Substitutions in an antibody Fv against CcmA

A loop lysine stood out at this site on CcmA, its positive charge set among exposed aliphatic side chains and several acidic ones. CcmA is annotated as an integral membrane protein involved in cell shape determination in Xanthomonas oryzae pv. oryzae, and the sequence used may be just one domain of it. All structures and binding outcomes described here were computed, and none was measured.

Target: MFGNKSNRGAQTVVDTLIGPQVVIRGDLLFSGGLYVEGRILGKVIAEEGTSATLTVAEQGSIEGEVRAPVVIING

Starting Fv: VH: DVQLQESGPSLVKPSQTLSLTCSVTGDSITYDIWSWIRKFPGNRLEYMGYVIYERFDFYNPSLKSRISITRDTSKNQYYLDLNSVTTEDTATYYCANTSGEYWGQGTLVTVSA VL: DIVLTQSPATLSVTPGNSVSLSCRASQSVKKILHWYQQKSHESPRLLIKYSDDRHSGIPSRFSGSGSGTDFTLSINSVETEDFGMYFCQQDYSSNETFGGGTKLEIK

A model of the two together, with the target as the first chain:
Amino acid sequence: MFGNKSNRGAQTVVDTLIGPQVVIRGDLLFSGGLYVEGRILGKVIAEEGTSATLTVAEQGSIEGEVRAPVVIING
Amino acid sequence: DVQLQESGPSLVKPSQTLSLTCSVTGDSITYDIWSWIRKFPGNRLEYMGYVIYERFDFYNPSLKSRISITRDTSKNQYYLDLNSVTTEDTATYYCANTSGEYWGQGTLVTVSA
Amino acid sequence: DIVLTQSPATLSVTPGNSVSLSCRASQSVKKILHWYQQKSHESPRLLIKYSDDRHSGIPSRFSGSGSGTDFTLSINSVETEDFGMYFCQQDYSSNETFGGGTKLEIK
Repeated sequence: MFGNKSNRGAQTVVDTLIGPQVVIRGDLLFSGGLYVEGRILGKVIAEEGTSATLTVAEQGSIEGEVRAPVVIING
Repeated sequence: DVQLQESGPSLVKPSQTLSLTCSVTGDSITYDIWSWIRKFPGNRLEYMGYVIYERFDFYNPSLKSRISITRDTSKNQYYLDLNSVTTEDTATYYCANTSGEYWGQGTLVTVSA
Repeated sequence: DIVLTQSPATLSVTPGNSVSLSCRASQSVKKILHWYQQKSHESPRLLIKYSDDRHSGIPSRFSGSGSGTDFTLSINSVETEDFGMYFCQQDYSSNETFGGGTKLEIK
């Protein structure tokens, strides 16, 4: 994940990591690069007018509305 | 310990702007998501929208061109402006955080000539 | 919009009996559904969050269940202070919506 770049042309800078043992009940509001390996019960909303990227790892989940300009779902 | 209090006019004429203030005590508004909800005669609740920072907001599509929700962290207040009101905007207006844990007492606003 | 349909519209009950209130969503909201009580001349009071998580300070006679589109609020042994309106609310989407409410009244 970090430092492993098999697809460097599309590399996303990760500013925030939600690890696989994290469960969030609530909304997550972000800018920049967000990488989700854990479970989110709520909305995940990127700041308007920014180049935010949300990446959801194979083991990650979001149960709520997702709103971001770039969304990458692995798995 | 967290308390919300709505303030503003109780009577507004049609075509005017309804402006309400929510004053929050017991915590800073910086770290939560703050919303306006209204209750019409007949007990129907309508979620009007919310504000988070100056760059995150949502407005109910039925209100989108008429509504503005803003905040002032230095006064620990947030605001509702609803433009071009009609008698159908007569309701009790509540401020609340989005988790629904804290609500103001509500303020009845009547729109009448 | 996600429409929440509550039934029955009115429910009459003798204190001490148990009741169930229904909320049905027009599309899945997973578990992102909440229940509120509103008594006359009061603000809404959060009872249950995320379908089945009782909010702090809420009596244990209140419970919730359900996932997806069908949700239930149960009140075991209704007390006189429980009469009033009950609303479900979803915030699965940014366009949050409320149900039409169920009025719980004394029989």

Numbering runs sequentially along each chain and follows no antibody scheme. Binder residues carry the prefix VH or VL, and residues without a prefix belong to the target.

In the starting model the lysine, K43, formed a salt bridge with VL E96 and a hydrogen bond with the backbone of VL D91. VH I33, VH I52 and VH F56 gathered around L29, while VL I32 lay against L41. Further salt bridges joined VH R55 to E47 and VL D53 to R25. Each candidate was made from the reference, meaning the best design up to that point, and compared with it.

1. VH Y50F, in CDR-H2, made no appreciable difference to predicted binding. The tyrosine had only grazed R67, and the phenylalanine, the same ring without its hydroxyl, found no lasting partner. VL D91 also came close to the like charge of D27. The hydroxyl apparently contributed little in this pose, and the starting design remained the reference.

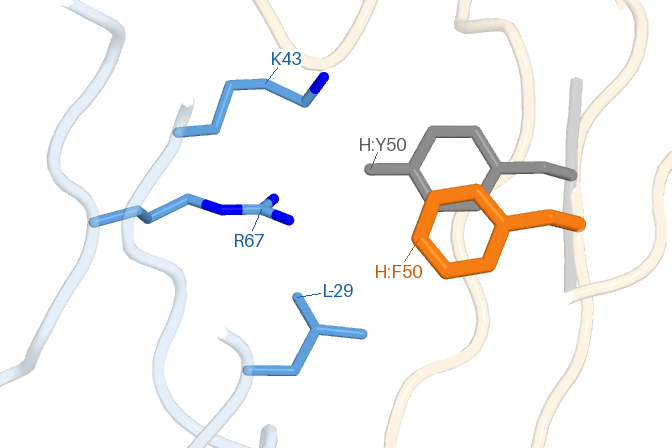
VH Y50F near target L29, K43 and R67, with the old side chain in gray, the new one in orange and the target residues in blue. Throughout, dashed lines are the polar contacts of just the one model drawn; a bond that most other predictions lack is treated as absent in the text.

2. VL K31H, in CDR-L1, brought a predicted gain. The lysine had made no stable contact with the target, whereas the histidine rested against E63 and hydrogen-bonded to it through both backbone and side chain. A compact imidazole that can donate a hydrogen bond probably suited this glutamate better than a long, mobile lysine, despite the lysine's complementary charge. This candidate became the reference.

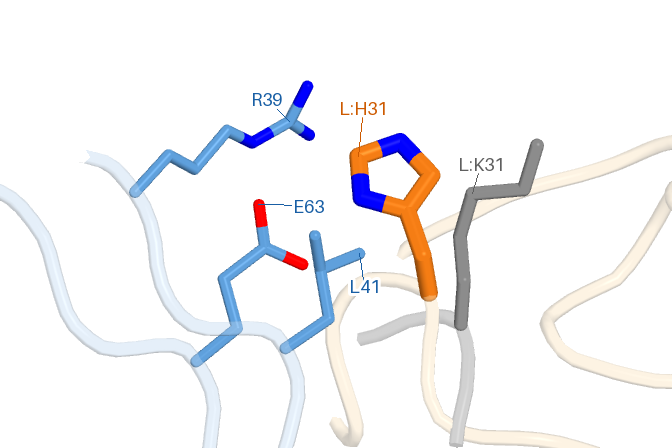
VL K31H with target R39, L41 and E63.

3. VL Y50N, in CDR-L2, caused a large predicted loss. The tyrosine had lain against R25 and L41 and hydrogen-bonded to the backbone of G26. With asparagine, the Fv could no longer be placed on the target with confidence. A small amide probably could not replace the broad ring that covered the leucine and the arginine, and the substitution was discarded.

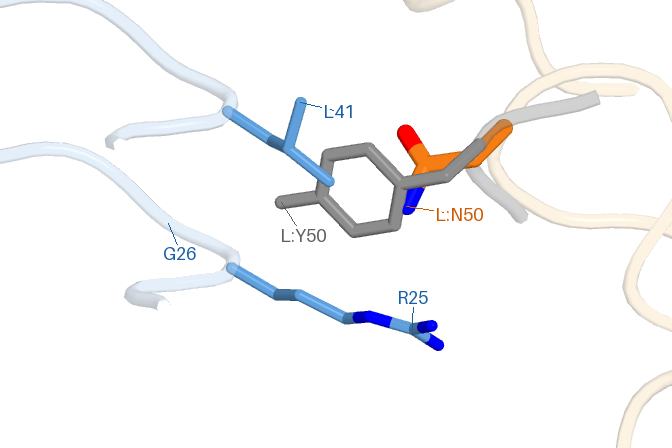
VL Y50N with target R25, G26 and L41.

4. With VL H31Q, the result was a predicted loss. Glutamine hydrogen-bonded to R39 and gave up the histidine's bonds and packing with E63. Across the interface, VH Y50 picked up K43 and E65 and VH I52 reached I45, but VH R55 lost its salt bridge to E47 and VH F56 left L29 and E47. Hydrogen-bonding ability alone thus seemed insufficient at VL position 31, where the fit to E63 probably mattered more. The histidine stayed.

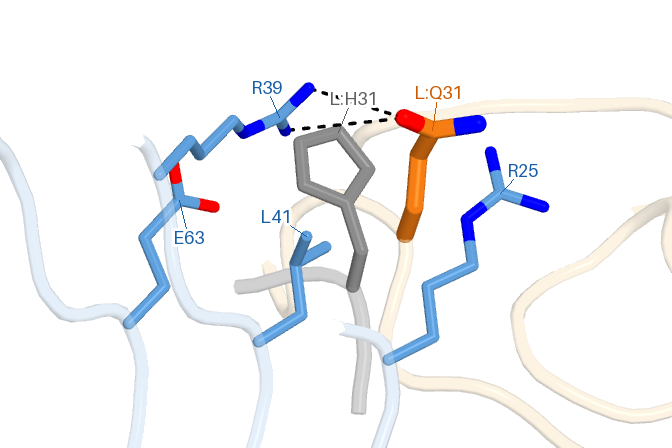
VL H31Q with target R25, R39, L41 and E63.

5. VH F56Y, in CDR-H2, left predicted binding about level. Phenylalanine had covered L29, I45, A46 and E47. Tyrosine kept only I45 of these, settling against E48 and R67 and hydrogen-bonding to both. VH Y50 gained bonds to E65 and R67, and VH I33 met D27. In exchange, the VH R55 salt bridge disappeared, as did the backbone bonds from VL D91 to K43 and VL S94 to E65. The new contacts seemed roughly to offset the old, and the reference was unchanged.

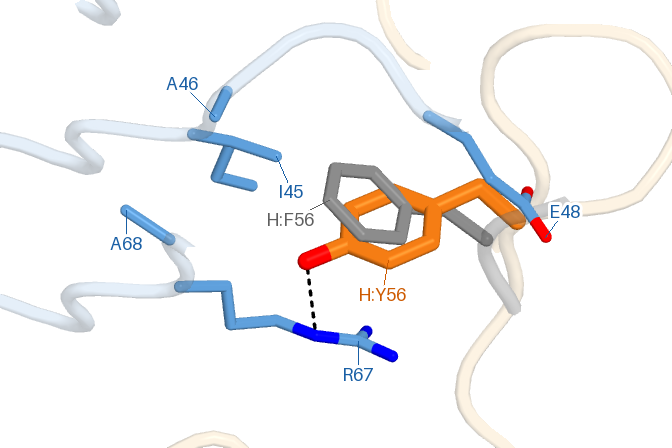
VH F56Y with target I45, A46, E48, R67 and A68, the old binder laid onto the new pose.

6. VL H31R and VL I32F, made together in CDR-L1, produced a large predicted loss. The histidine had been bonded to E63 and the isoleucine had nestled against L41 and E63, but the candidate yielded no reliable binding pose. Both replacements were bulkier and may have crowded this closely fitted stretch, with arginine also bringing a positive charge near R39. Neither could be blamed individually, and both were dropped.

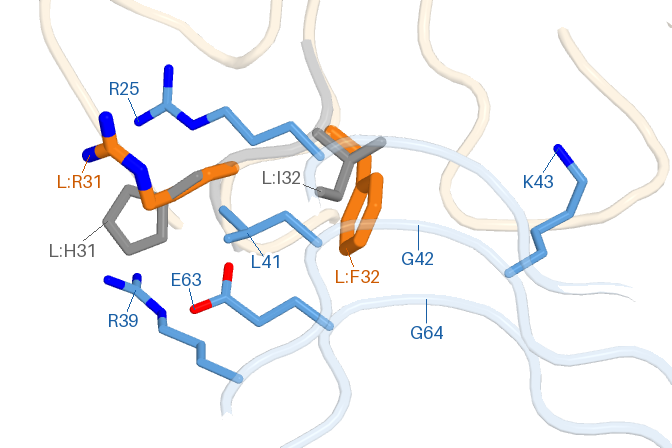
VL H31R and VL I32F with target R25, R39, L41, G42, K43, E63 and G64, the variant laid onto the earlier design's pose.

7. Pairing VH R55I in CDR-H2 with VL S93R in CDR-L3 was neutral in the prediction. Isoleucine traded the salt bridge with E47 for contact with E48. The serine had only brushed K43 and E65, and its arginine replacement engaged nothing consistently. VH Y50 gained K43 and E65 and VH I33 met D27, while VH F56 left L29 and E47 and VL D91 lost its bond to K43. The E47 salt bridge therefore looked replaceable, at least with these compensations. Neither substitution was kept.

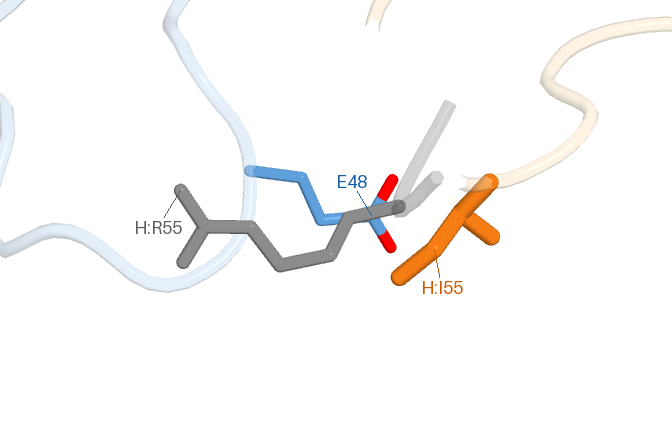
VH R55I with target E48, the old binder laid onto the new pose.

8. A large predicted loss followed VL I32K. Isoleucine had fitted against L41 and E63, and with lysine the model found no convincing arrangement of the complex. The nearby glutamate might seem to invite a positive charge, but this position also faced a leucine. Burying a charged amine there would probably cost more in lost hydration than it returned. The reference kept its isoleucine.

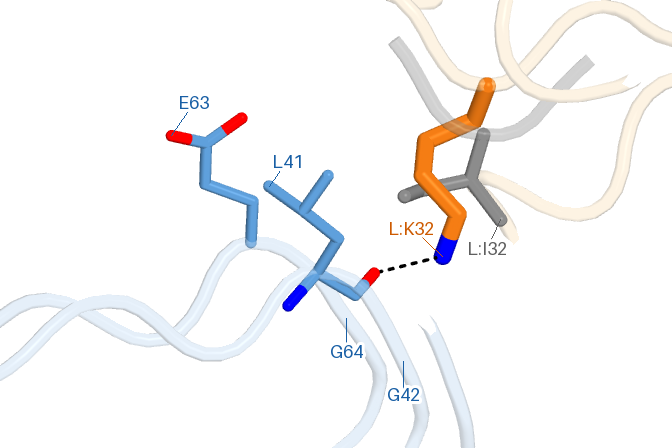
VL I32K with target L41, G42, E63 and G64.

9. VH Y50F, now tried in the reference carrying VL H31, again gave no clear predicted change. The tyrosine had made only glancing contact with K43 and R67, and the phenylalanine held on to neither. With the hydroxyl not yet engaged by any steady partner, its removal presumably cost little. The tyrosine was retained.

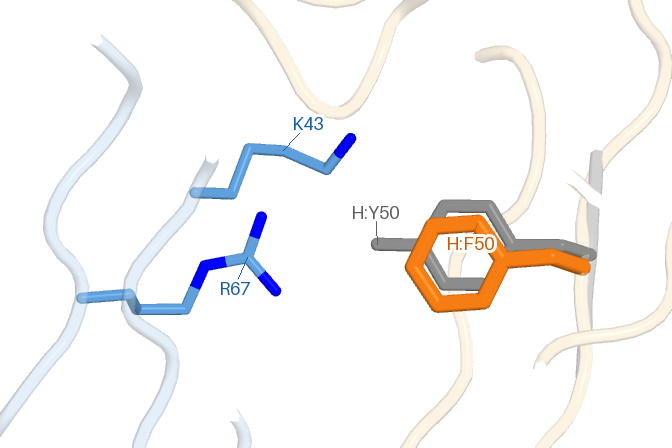
VH Y50F with target K43 and R67.

10. Predicted binding held steady with VH I52L, in CDR-H2. Both isoleucine and leucine sat against L29. The two have the same volume and differ in where they branch, so this contact appeared to accept either aliphatic shape. The reference stayed as it was.

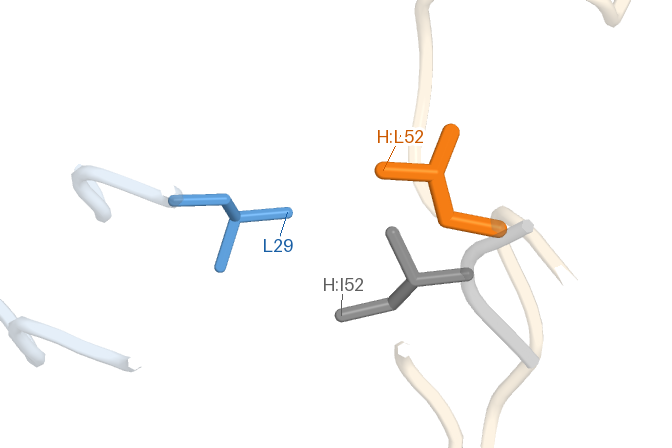
VH I52L with target L29.

11. VH I33L, in CDR-H1, gave a predicted gain. Its own contacts did not explain this, since the isoleucine had only skimmed D27 in the reference and the leucine had no persistent partner. The differences lay in CDR-H2, where VH Y50 now hydrogen-bonded to D27 and VH F58 leaned on I45. Moving the branch point may have let these aromatic side chains settle better against the target. The candidate took over as the reference.

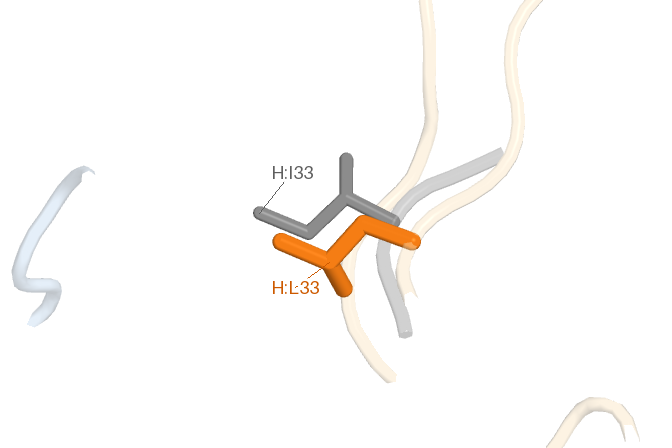
VH I33L, the old binder laid onto the new pose, with no target residue close enough to be drawn.

12. The combination of VH R55F and VL S94D, the latter in CDR-L3, led to a predicted loss. Phenylalanine touched E48 in place of the salt bridge to E47. The serine side chain had hydrogen-bonded to E65 and R67. Aspartate kept the backbone bond to E65 and formed a salt bridge with R67, but pressed its negative charge against E65. The pose shifted, bringing VH L33 to K43, VH Y50 to R67 and VH Y53 to E47, while separating VH Y50 from D27, VH F56 from L29 and VH F58 from I45. Charge repulsion was a plausible cause, though neither substitution was tested alone. Both were set aside.

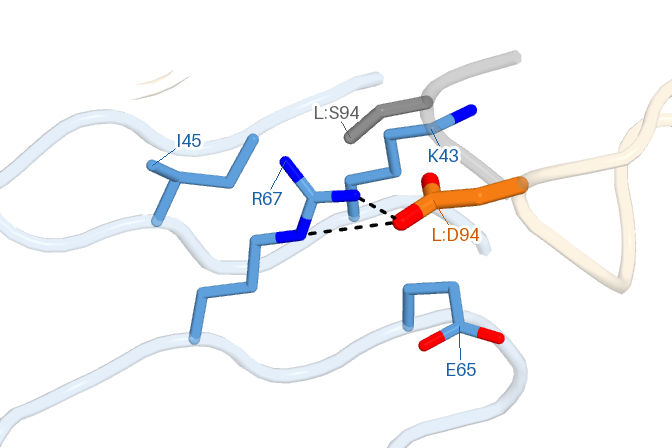
VL S94D with target K43, I45, E65 and R67.

13. VL K30S in CDR-L1, together with VL Y50W, registered a predicted loss. Locally, both looked reasonable: serine kept the lysine's contact with E63 and added a hydrogen bond, while tryptophan covered G26 as well as R25 and L41. However, VL H31 lost its hydrogen bonds to E63, and VH Y50 lost its bond to D27. The new contacts may have displaced more useful ones, but the effect could not be assigned to either substitution. The reference stood.

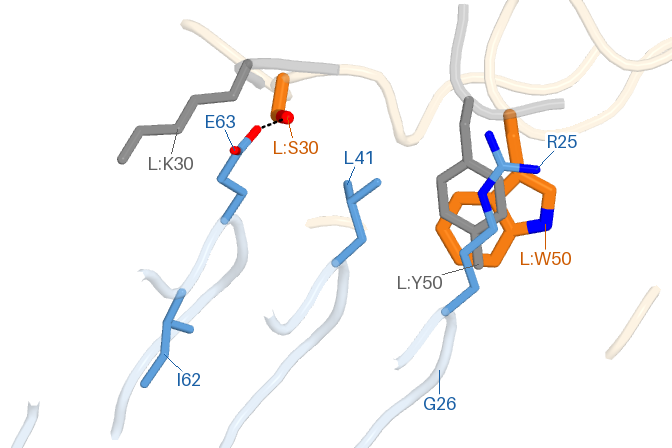
VL K30S and VL Y50W with target R25, G26, L41, I62 and E63.

14. For VL I32L with VL H55N, the latter in CDR-L2, the outcome was a predicted gain. Leucine lay against L41 and E63 just as isoleucine had, and neither histidine nor asparagine at VL position 55 made steady contact with the target. The contacts thus left the gain unexplained. A subtly better aliphatic fit or an indirect effect of the asparagine was possible, and the two could not be separated. Both were carried into the new reference.

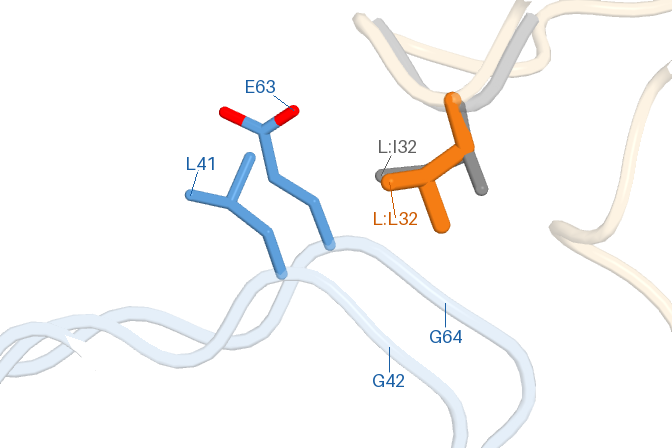
VL I32L with target L41, G42, E63 and G64.

15. VL Y92L, in CDR-L3, resulted in a predicted loss. The backbone-to-backbone hydrogen bond with E65 survived, but leucine did not reproduce the tyrosine's packing over E63 and G64. VH Y50 moved from D27 to K43 and R67, VH Y53 met E47, and VH F56 and VH F58 lost L29 and I45, respectively. Glycine leaves the backbone exposed, and a flat ring probably covered that surface better than a branched side chain. The tyrosine was kept.

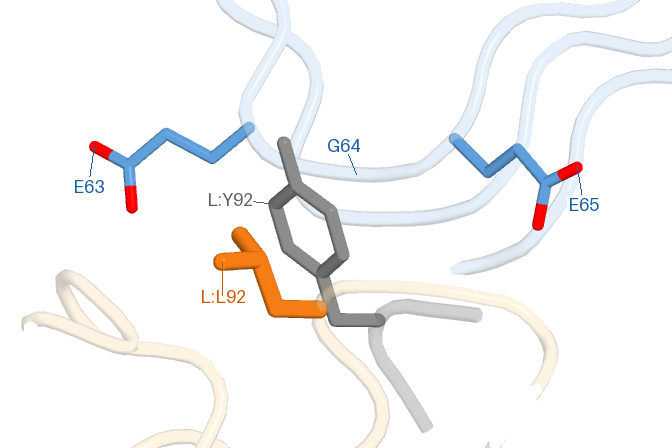
VL Y92L with target E63, G64 and E65.

The best design overall was candidate 14, which carried VH I33L, VL K31H, VL I32L and VL H55N. It showed a large predicted gain over the starting Fv, with moderate confidence in the modelled interface.

Final Fv: VH: DVQLQESGPSLVKPSQTLSLTCSVTGDSITYDLWSWIRKFPGNRLEYMGYVIYERFDFYNPSLKSRISITRDTSKNQYYLDLNSVTTEDTATYYCANTSGEYWGQGTLVTVSA VL: DIVLTQSPATLSVTPGNSVSLSCRASQSVKHLLHWYQQKSHESPRLLIKYSDDRNSGIPSRFSGSGSGTDFTLSINSVETEDFGMYFCQQDYSSNETFGGGTKLEIK

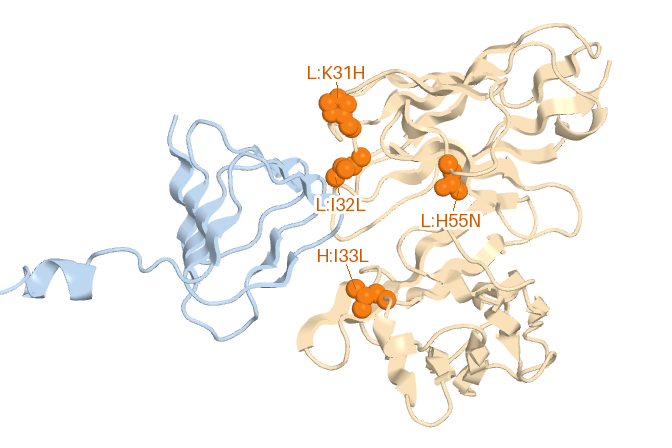
The whole final complex, with the target in pale blue, the binder in pale orange and the side chains that differ from the start as orange spheres.

Taken together, the predictions favored a close fit of VL around L41 and E63. That meant histidine at VL 31 to hydrogen-bond with E63, an aliphatic residue such as leucine at VL 32, tyrosine at VL 50 over R25 and L41, and tyrosine at VL 92 over E63 and G64. The final model also retained VL D53 paired with R25, VL E96 paired with K43 and the CDR-L3 backbone bonds to K43 and E65, although none was tested in isolation.

On the VH side, the predictions allowed more freedom. L29 accepted isoleucine or leucine at VH 52, VH 56 tolerated phenylalanine or tyrosine, and the salt bridge to E47 could be traded for other contacts. Leucine was favored at VH 33, where it coincided with VH Y50 bonding to D27 and VH F58 covering I45.

The predictions most clearly disfavored lysine at VL 32, asparagine at VL 50, glutamine at VL 31 and leucine at VL 92. With less certainty, because the substitutions came in pairs, they also argued against added bulk at VL 31 and VL 32, an acid at VL 94 beside E65, and neighboring changes that pull VL H31 out of its hydrogen bonds with E63.